# Mutations in a minibinder against a Massilia arenosa PEGA domain-containing protein

The target is a PEGA domain-containing protein from Massilia arenosa.

Target sequence: MSKGSGNAVAKSASKPVAKTGRVSLAVLPWGSVTVDGASKGVTPPLKTLNLAPGRHEIKITNPAYAPYTATVTVDEGKTVTVARNFAAPN

Starting binder sequence: SLRALRRRMRRAMARFMARPLSELTIAEFEDFLREIRRIVRASGGRDPWLREAYADWFEQYEIFRRNGGRFPAKFPAQ

Modelled complex:
């Protein structure tokens, strides 16, 4: 009975389970991030979101400033950057 | 425990982010970096989330310091 009953299958070439695109976050000085109404954490250290293709609403908040909202279209295998410098004069 | 260290890191970040940005000094940012570095050291440097959090905050500090103790109007060139 040669067993290795444990099936340790290493899949070194695995692709994402679902098709996704990426959003890269560039926020100064920092902010809380919500995607489609769901909290994702704070940046830093959050730098990258993996999202299904399609439209997404990205909300970034910092209590010292007015909230920022951007709508982005995420394409499979592509990266889009959402950038907000709250410290920039407007 | 690792869970406790991650919680300590989140609390340190929350306290720092609540400070009035207009009053933030380089020295105060450096105090924050020292605090979170101690958390990373307490983990033995073995927690990737803690290490990445420190590295990312150090990057924000470098932007702040190089710009004379304030954040720039434009994102810095790489």
């Amino acid at each position: 009975m040669s067993k290795g009953s444990g099936n340790a299958v290493a899949k070194s070439a695995s692709k994402p389970v679902a098709k996704t695109g990426r959003v890269s976050l560039a926020v100064l000085p920092w902010g809380s991030v919500t995607v489609d109404g769901a909290s994702k954490g704070v940046t830093p250290p959050l730098k990258t979101l993996n999202l299904a293709p399609g439209r997404h609403e990205i909300k970034i908040t910092n209590p010292a400033y007015a909230p920022y909202t951007a709508t982005v279209t995420v394409d499979e295998g592509k990266t889009v950057t959402v950038a907000r410098n709250f410290a920039a004069p407007n | 425990s690792l869970r406790a260290l991650r919680r300590r890191m989140r609390r340190a970040m929350a306290r720092f982010m609540a400070r009035p940005l207009s009053e933030l000094t380089i020295a105060e940012f450096e105090d924050f970096l020292r605090e979170i570095r101690r958390i990373v050291r307490a983990s033995g440097g073995r927690d990737p989330w803690l290490r990445e959090a420190y590295a990312d905050w150090f990057e924000q500090y470098e932007i702040f310091r190089r710009n004379g103790g304030r954040f720039p109007a434009k994102f810095p060139a790489q």

All structures and binding changes come from computational modelling of the interface, not from measurement.

(1) Following L21V/D56A, the binder is predicted to bind far more tightly than the starting design. In a binder loop, Val21 keeps leucine's contacts with target Pro29 and Trp30 but no longer reaches Tyr65. On helix 3, Asp56 lies against target Pro44 and forms a salt bridge with Lys47, whereas Ala56 rests on Pro45. A methyl group may suit that nonpolar ring better than a carboxylate, though this design alone cannot separate the mutations. It becomes the reference.

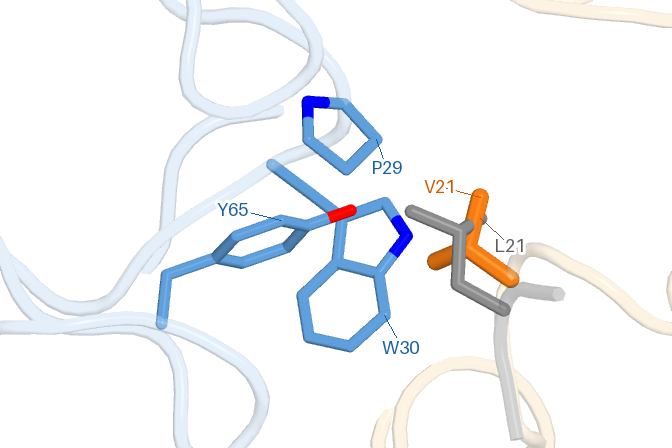
L21V, with the old side chain in gray, the new one in orange, and target Pro29, Trp30 and Tyr65 in blue. Only one of the repeated predictions is pictured each time, with dashes for its possible hydrogen bonds; the text goes by what most predictions agree on, which may be fewer bonds.

(2) The E52D/I63M variant is expected to lose affinity relative to the reference. On helix 3, the shorter Asp52 gives up a marginal contact with target Pro45, while Met63 meets target Leu28 as isoleucine does. These small differences do not clearly explain the loss, and neither mutation is kept.

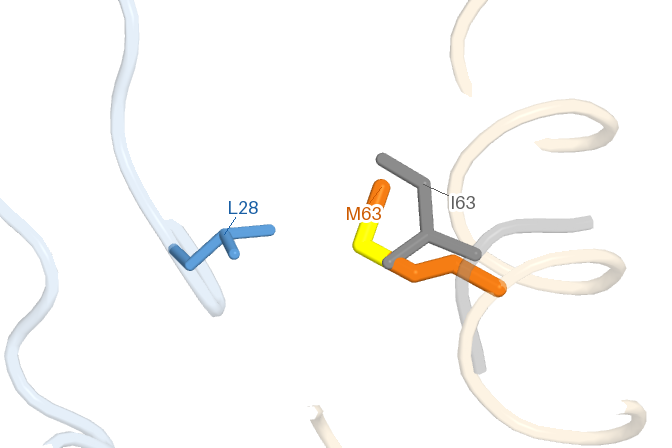
I63M beside target Leu28.

(3) Per the model, F71R probably impairs recognition of the target severely. Binder Phe71 extends from a loop to cover target Leu28 and Pro29. The variant cannot be placed reliably, so its contacts are unknown, but a charged side chain is plausibly a poor substitute on this nonpolar patch. Phe71 stays.

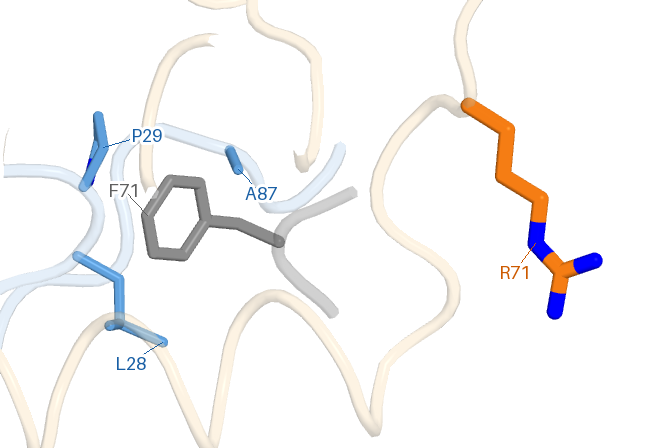
F71R laid onto the earlier design's pose, with target Leu28, Pro29 and Ala87.

(4) If M13V/E52N is introduced, the reference is predicted to remain much the better binder. Met13 on helix 1 sits against target Pro45, whereas Val13 only grazes Val42. Binder position 52 stays at the fringe of target Pro45. Valine's shorter reach and lower helix propensity may contribute, although E52N could share the cost.

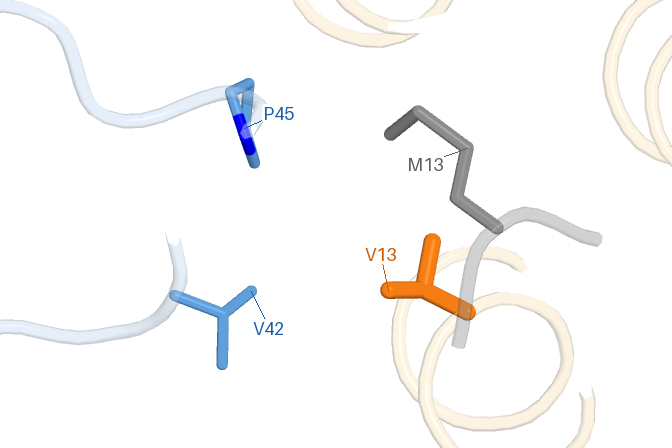
M13V with target Val42 and Pro45.

(5) With E23K, the modelled association with the target seems to hold. Neither glutamate nor lysine makes a lasting target contact from this binder loop, which probably explains why reversing the charge matters little. The reference is unchanged.

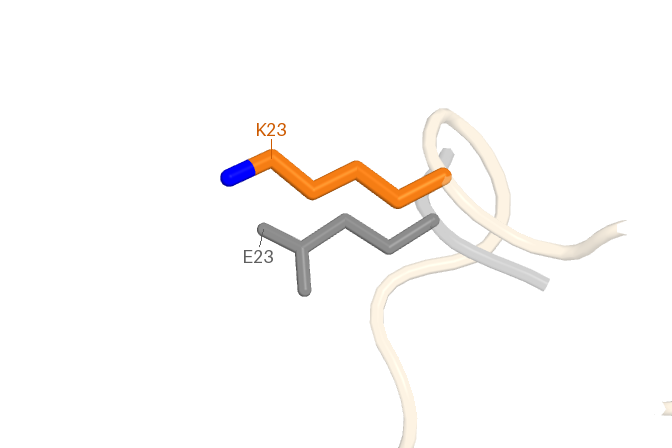
E23K, with no target residue close enough to draw.

(6) In predicted binding, the A27E variant is essentially unchanged. Binder position 27, on helix 2, has no stable contact with the target before or after, so the added carboxylate has no evident partner there. The mutation is not carried forward.

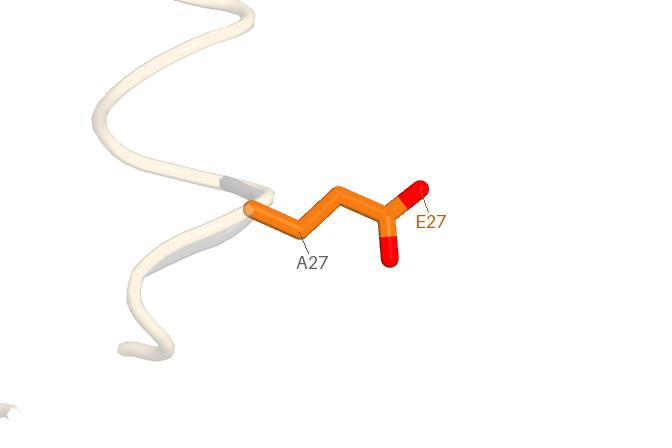
A27E, with the old binder laid onto the new pose and no target residue within drawing range.

(7) Following K74R, the binder is expected to bind about as tightly as the reference. Both residues keep this loop position positive and only brush target Asn85, so the larger guanidinium group appears to add nothing. The reference retains Lys74.

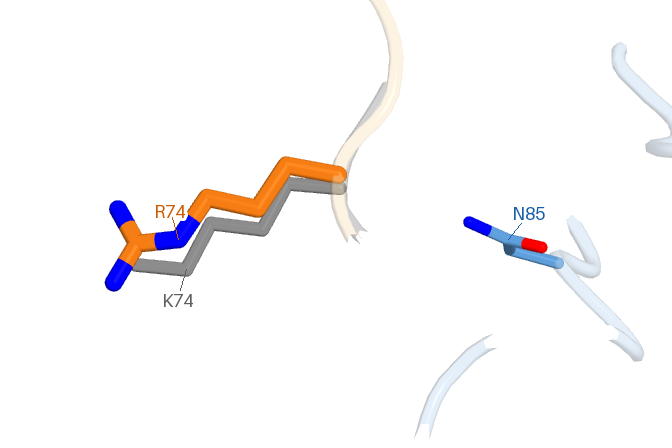
K74R near target Asn85.

(8) The E59D/K74R variant is predicted to keep roughly the affinity of the reference. Glu59 on helix 3 forms a salt bridge with target Lys47, and Asp59 preserves it, suggesting that the flexible lysine accommodates either length of acid. Binder Arg74 again just reaches target Asn85. Neither mutation is adopted.

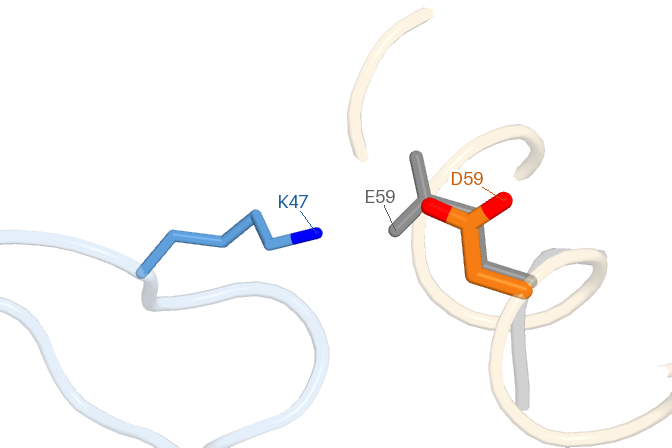
E59D with target Lys47.

(9) Per the model, V21L probably leaves recognition of the target intact. The restored Leu21 regains target Tyr65 alongside Pro29 and Trp30, without evident benefit. Because this design differs from the start only by D56A, it points to that mutation as the source of the large predicted gain in design 1. Val21 remains in the reference.

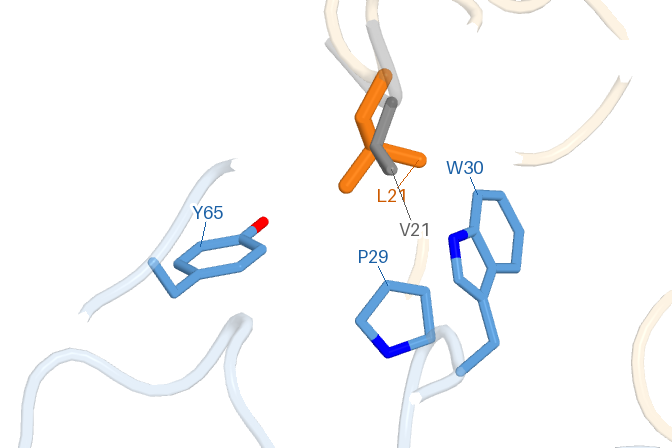
V21L with target Pro29, Trp30 and Tyr65.

(10) If Q60Y is introduced, the reference is predicted to be outperformed as a binder. Gln60 on helix 3 hydrogen-bonds to the backbone of target Val27 and Pro29 and contacts Pro44. Tyr60 keeps only the Val27 bond but lays its ring against target Val27, Leu28 and Pro44. This broader packing around a retained polar anchor apparently outweighs losses elsewhere: binder Ile63 leaves target Leu28, and binder Phe75 leaves target Ala83 and Arg84. This design becomes the reference.

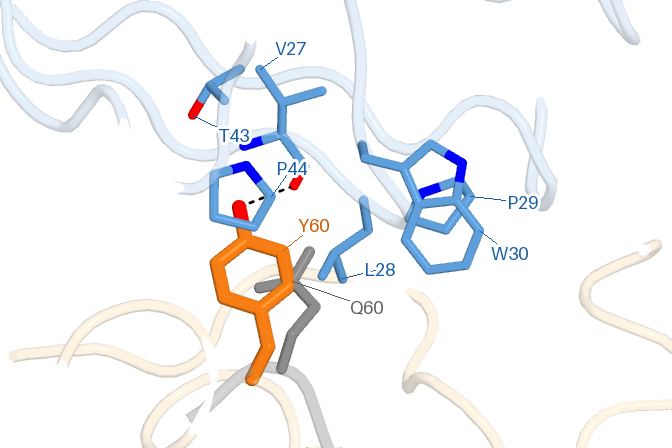
Q60Y among target Val27, Leu28, Pro29, Trp30, Thr43 and Pro44.

(11) With Y60V/P72T, the modelled association seems to deteriorate sharply. Val60 still touches target Leu28 and Pro44, but its side chain cannot hydrogen-bond to Val27. In the binder loop, Pro72 contacts target Leu28 and makes a backbone hydrogen bond to Asn85; Thr72 loses both and merely skims Asn85, Ala87 and Ala88. Binder Ile63 returns to target Leu28, which seemingly cannot offset two weakened anchors. Both mutations are dropped.

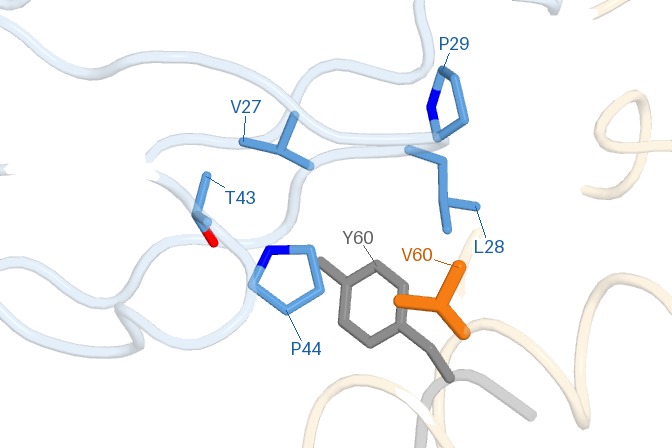
Y60V with target Val27, Leu28, Pro29, Thr43 and Pro44.

(12) In computed binding, the E28D/I36L variant is about level with the reference. Both mutations are conservative and lie on binder helix 2, where neither position steadily engages the target. Binder Trp49 loses its contact with target Pro45, suggesting that this contact is not essential. The reference stands.

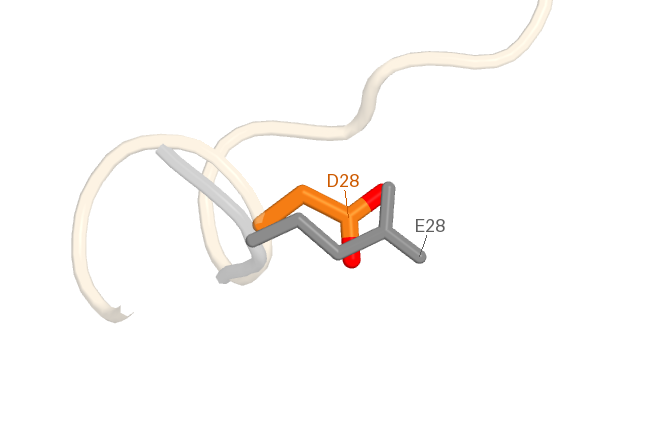
E28D, with no target residue near enough to show.

(13) Following V21M/F75W, the binder is predicted to bind far less tightly. Met21 keeps target Pro29 but exchanges Trp30 for Ala87, and binder Tyr60 gains a contact with Pro29. In the binder's C-terminal loop, Trp75 covers target Ala26 and Leu28 as phenylalanine does. Either the lost Trp30 contact or the bulkier indole could be responsible, and neither mutation is kept.

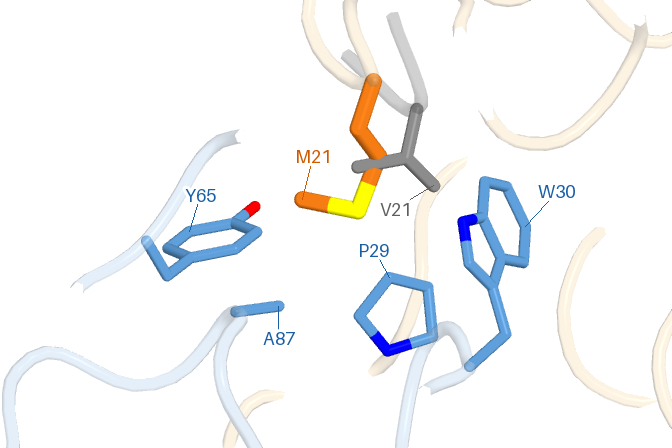
V21M with target Pro29, Trp30, Tyr65 and Ala87.

(14) The F16L/Y60M variant is expected to lose much of its affinity. Leu16 on helix 1 still meets target Trp30, but without an aromatic ring. Met60 lies against target Leu28, Pro29 and Pro44 and forfeits both the packing and the hydrogen bond at Val27. Binder Phe75 gains target Ala83, Arg84 and Asn85, apparently too little to make up for two rings and a polar anchor. The reference is retained.

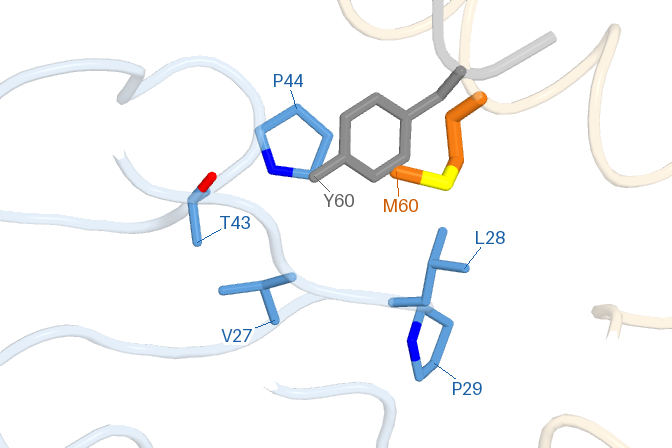
Y60M with target Val27, Leu28, Pro29, Thr43 and Pro44.

(15) Per the model, F16Y/F75H probably impairs recognition of the target. Tyr16 stays on target Trp30, and His75 adds target Val27 to Ala26 and Leu28. Elsewhere, binder Gln78 reaches target Ala83, while binder Val21 and Trp49 part from target Trp30 and Pro45, respectively. Both mutations bring polar groups to largely nonpolar contacts, which may carry a desolvation cost. Neither is adopted.

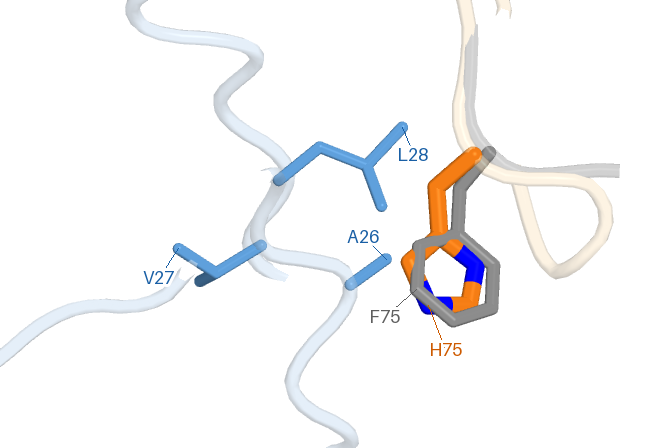
F75H with target Ala26, Val27 and Leu28.

(16) If V21F/Y60F is introduced, the reference is expected to be the better binder by a wide margin. Phe60 lacks the hydroxyl with which tyrosine can bond to the target Val27 backbone, and Phe21 puts a large ring where valine fits against target Pro29 and Trp30. Either could matter, but the predicted complex is too uncertain to show new contacts. The reference stands.

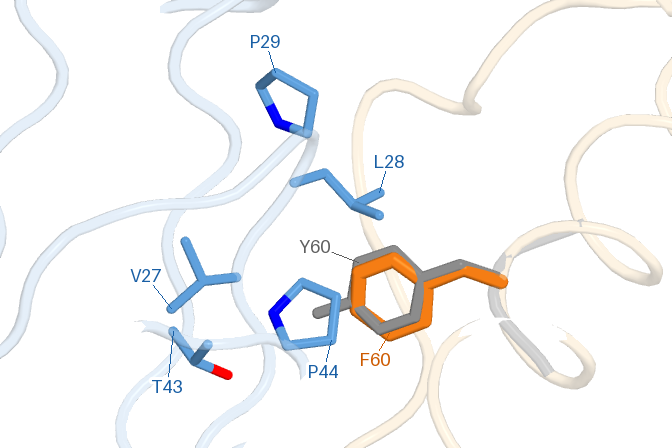
Y60F laid onto the earlier design's pose, with target Val27, Leu28, Pro29, Thr43 and Pro44.

(17) With W49F/F75L, the computed association seems to deteriorate. Phe49 on helix 3 does not maintain tryptophan's contact with target Pro45, and Leu75 offers a smaller surface to target Ala26 and Leu28. Design 12 tolerates losing the same Pro45 contact, which hints at a cost from F75L without isolating it. Both mutations are dropped.

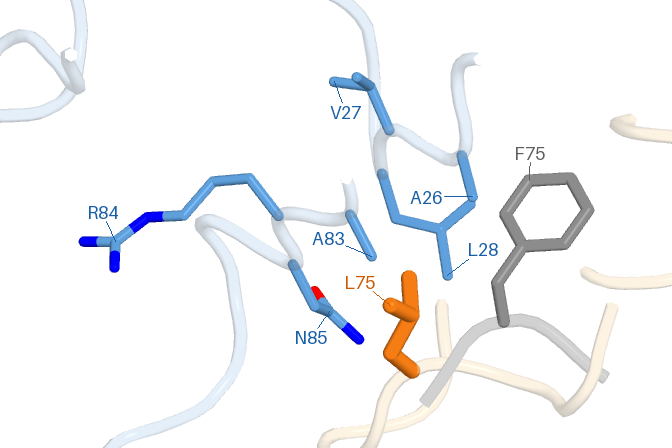
F75L with target Ala26, Val27, Leu28, Ala83, Arg84 and Asn85.

(18) In predicted binding, the A56S/F75Y variant is impaired. Ser56 stays against target Pro45 and adds a hydrogen bond to its backbone, while Tyr75 keeps target Ala26 and Leu28. The contacts alone do not explain the decline, though moving hydroxyls out of water may cost more than the new bond returns. The reference is unchanged.

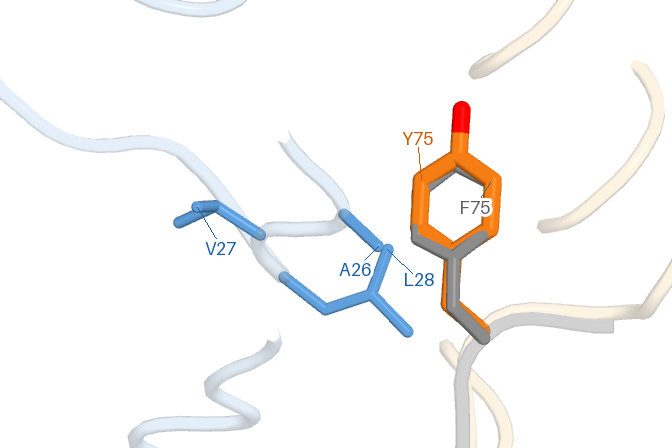
F75Y with target Ala26, Val27 and Leu28.

(19) Following M13I, the binder is predicted to bind less tightly. Ile13 replaces methionine's close fit on target Pro45 with glancing contacts at Val42, Pro44 and Pro45, and binder Trp49 also loses Pro45. Consistent with valine in design 4, a shorter, β-branched side chain seems unable to match methionine's reach. Met13 is retained.

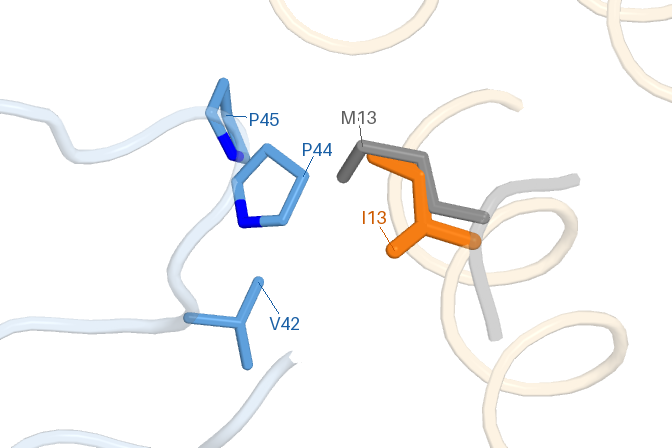
M13I with target Val42, Pro44 and Pro45.

The best binder overall is design 10, which carries L21V/D56A/Q60Y. It is predicted to bind far better than the starting design, and its interface is modelled with confidence.

Final binder sequence: SLRALRRRMRRAMARFMARPVSELTIAEFEDFLREIRRIVRASGGRDPWLREAYAAWFEYYEIFRRNGGRFPAKFPAQ

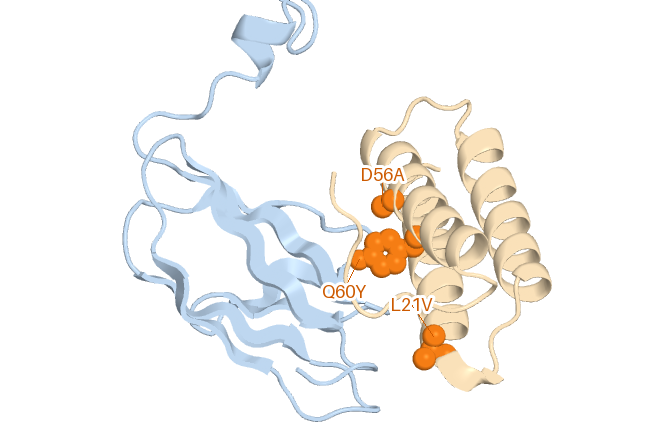
The final complex, with the target in pale blue, the binder in pale orange and the side chains that differ from the start as orange spheres.

The predictions favor a binder that covers two mostly nonpolar stretches of the target, Ala26 to Trp30 and Val42 to Pro45, secured by a few hydrogen bonds. On binder helix 3, they favor a small, nonpolar alanine at position 56 against target Pro45, even at the expense of aspartate's salt bridge. At position 60 they favor tyrosine, which combines ring packing with a bond to the target Val27 backbone. Either acid at binder position 59 can pair with target Lys47.

Single mutations also support the long, unbranched binder Met13 on target Pro45 and the aromatic binder Phe71 on target Leu28, Pro29 and Trp30. Phenylalanine appears preferable at binder positions 16 and 75, although that evidence comes only from paired mutations, and valine or leucine serves at position 21. Among the untested binder residues, Met17 and Trp57 contact target Trp30, Ala53 contacts target Pro45, and the Ala73 backbone joins that of Pro72 in bonding to target Asn85.

The predictions disfavor β-branched residues at binder position 13 and arginine at 71. Less certainly, they disfavor removing the hydrogen-bonding group at 60, replacing Pro72, placing methionine or phenylalanine at 21, and adding polarity at 16 or 75. The mutations tried away from the interface bring no predicted gain.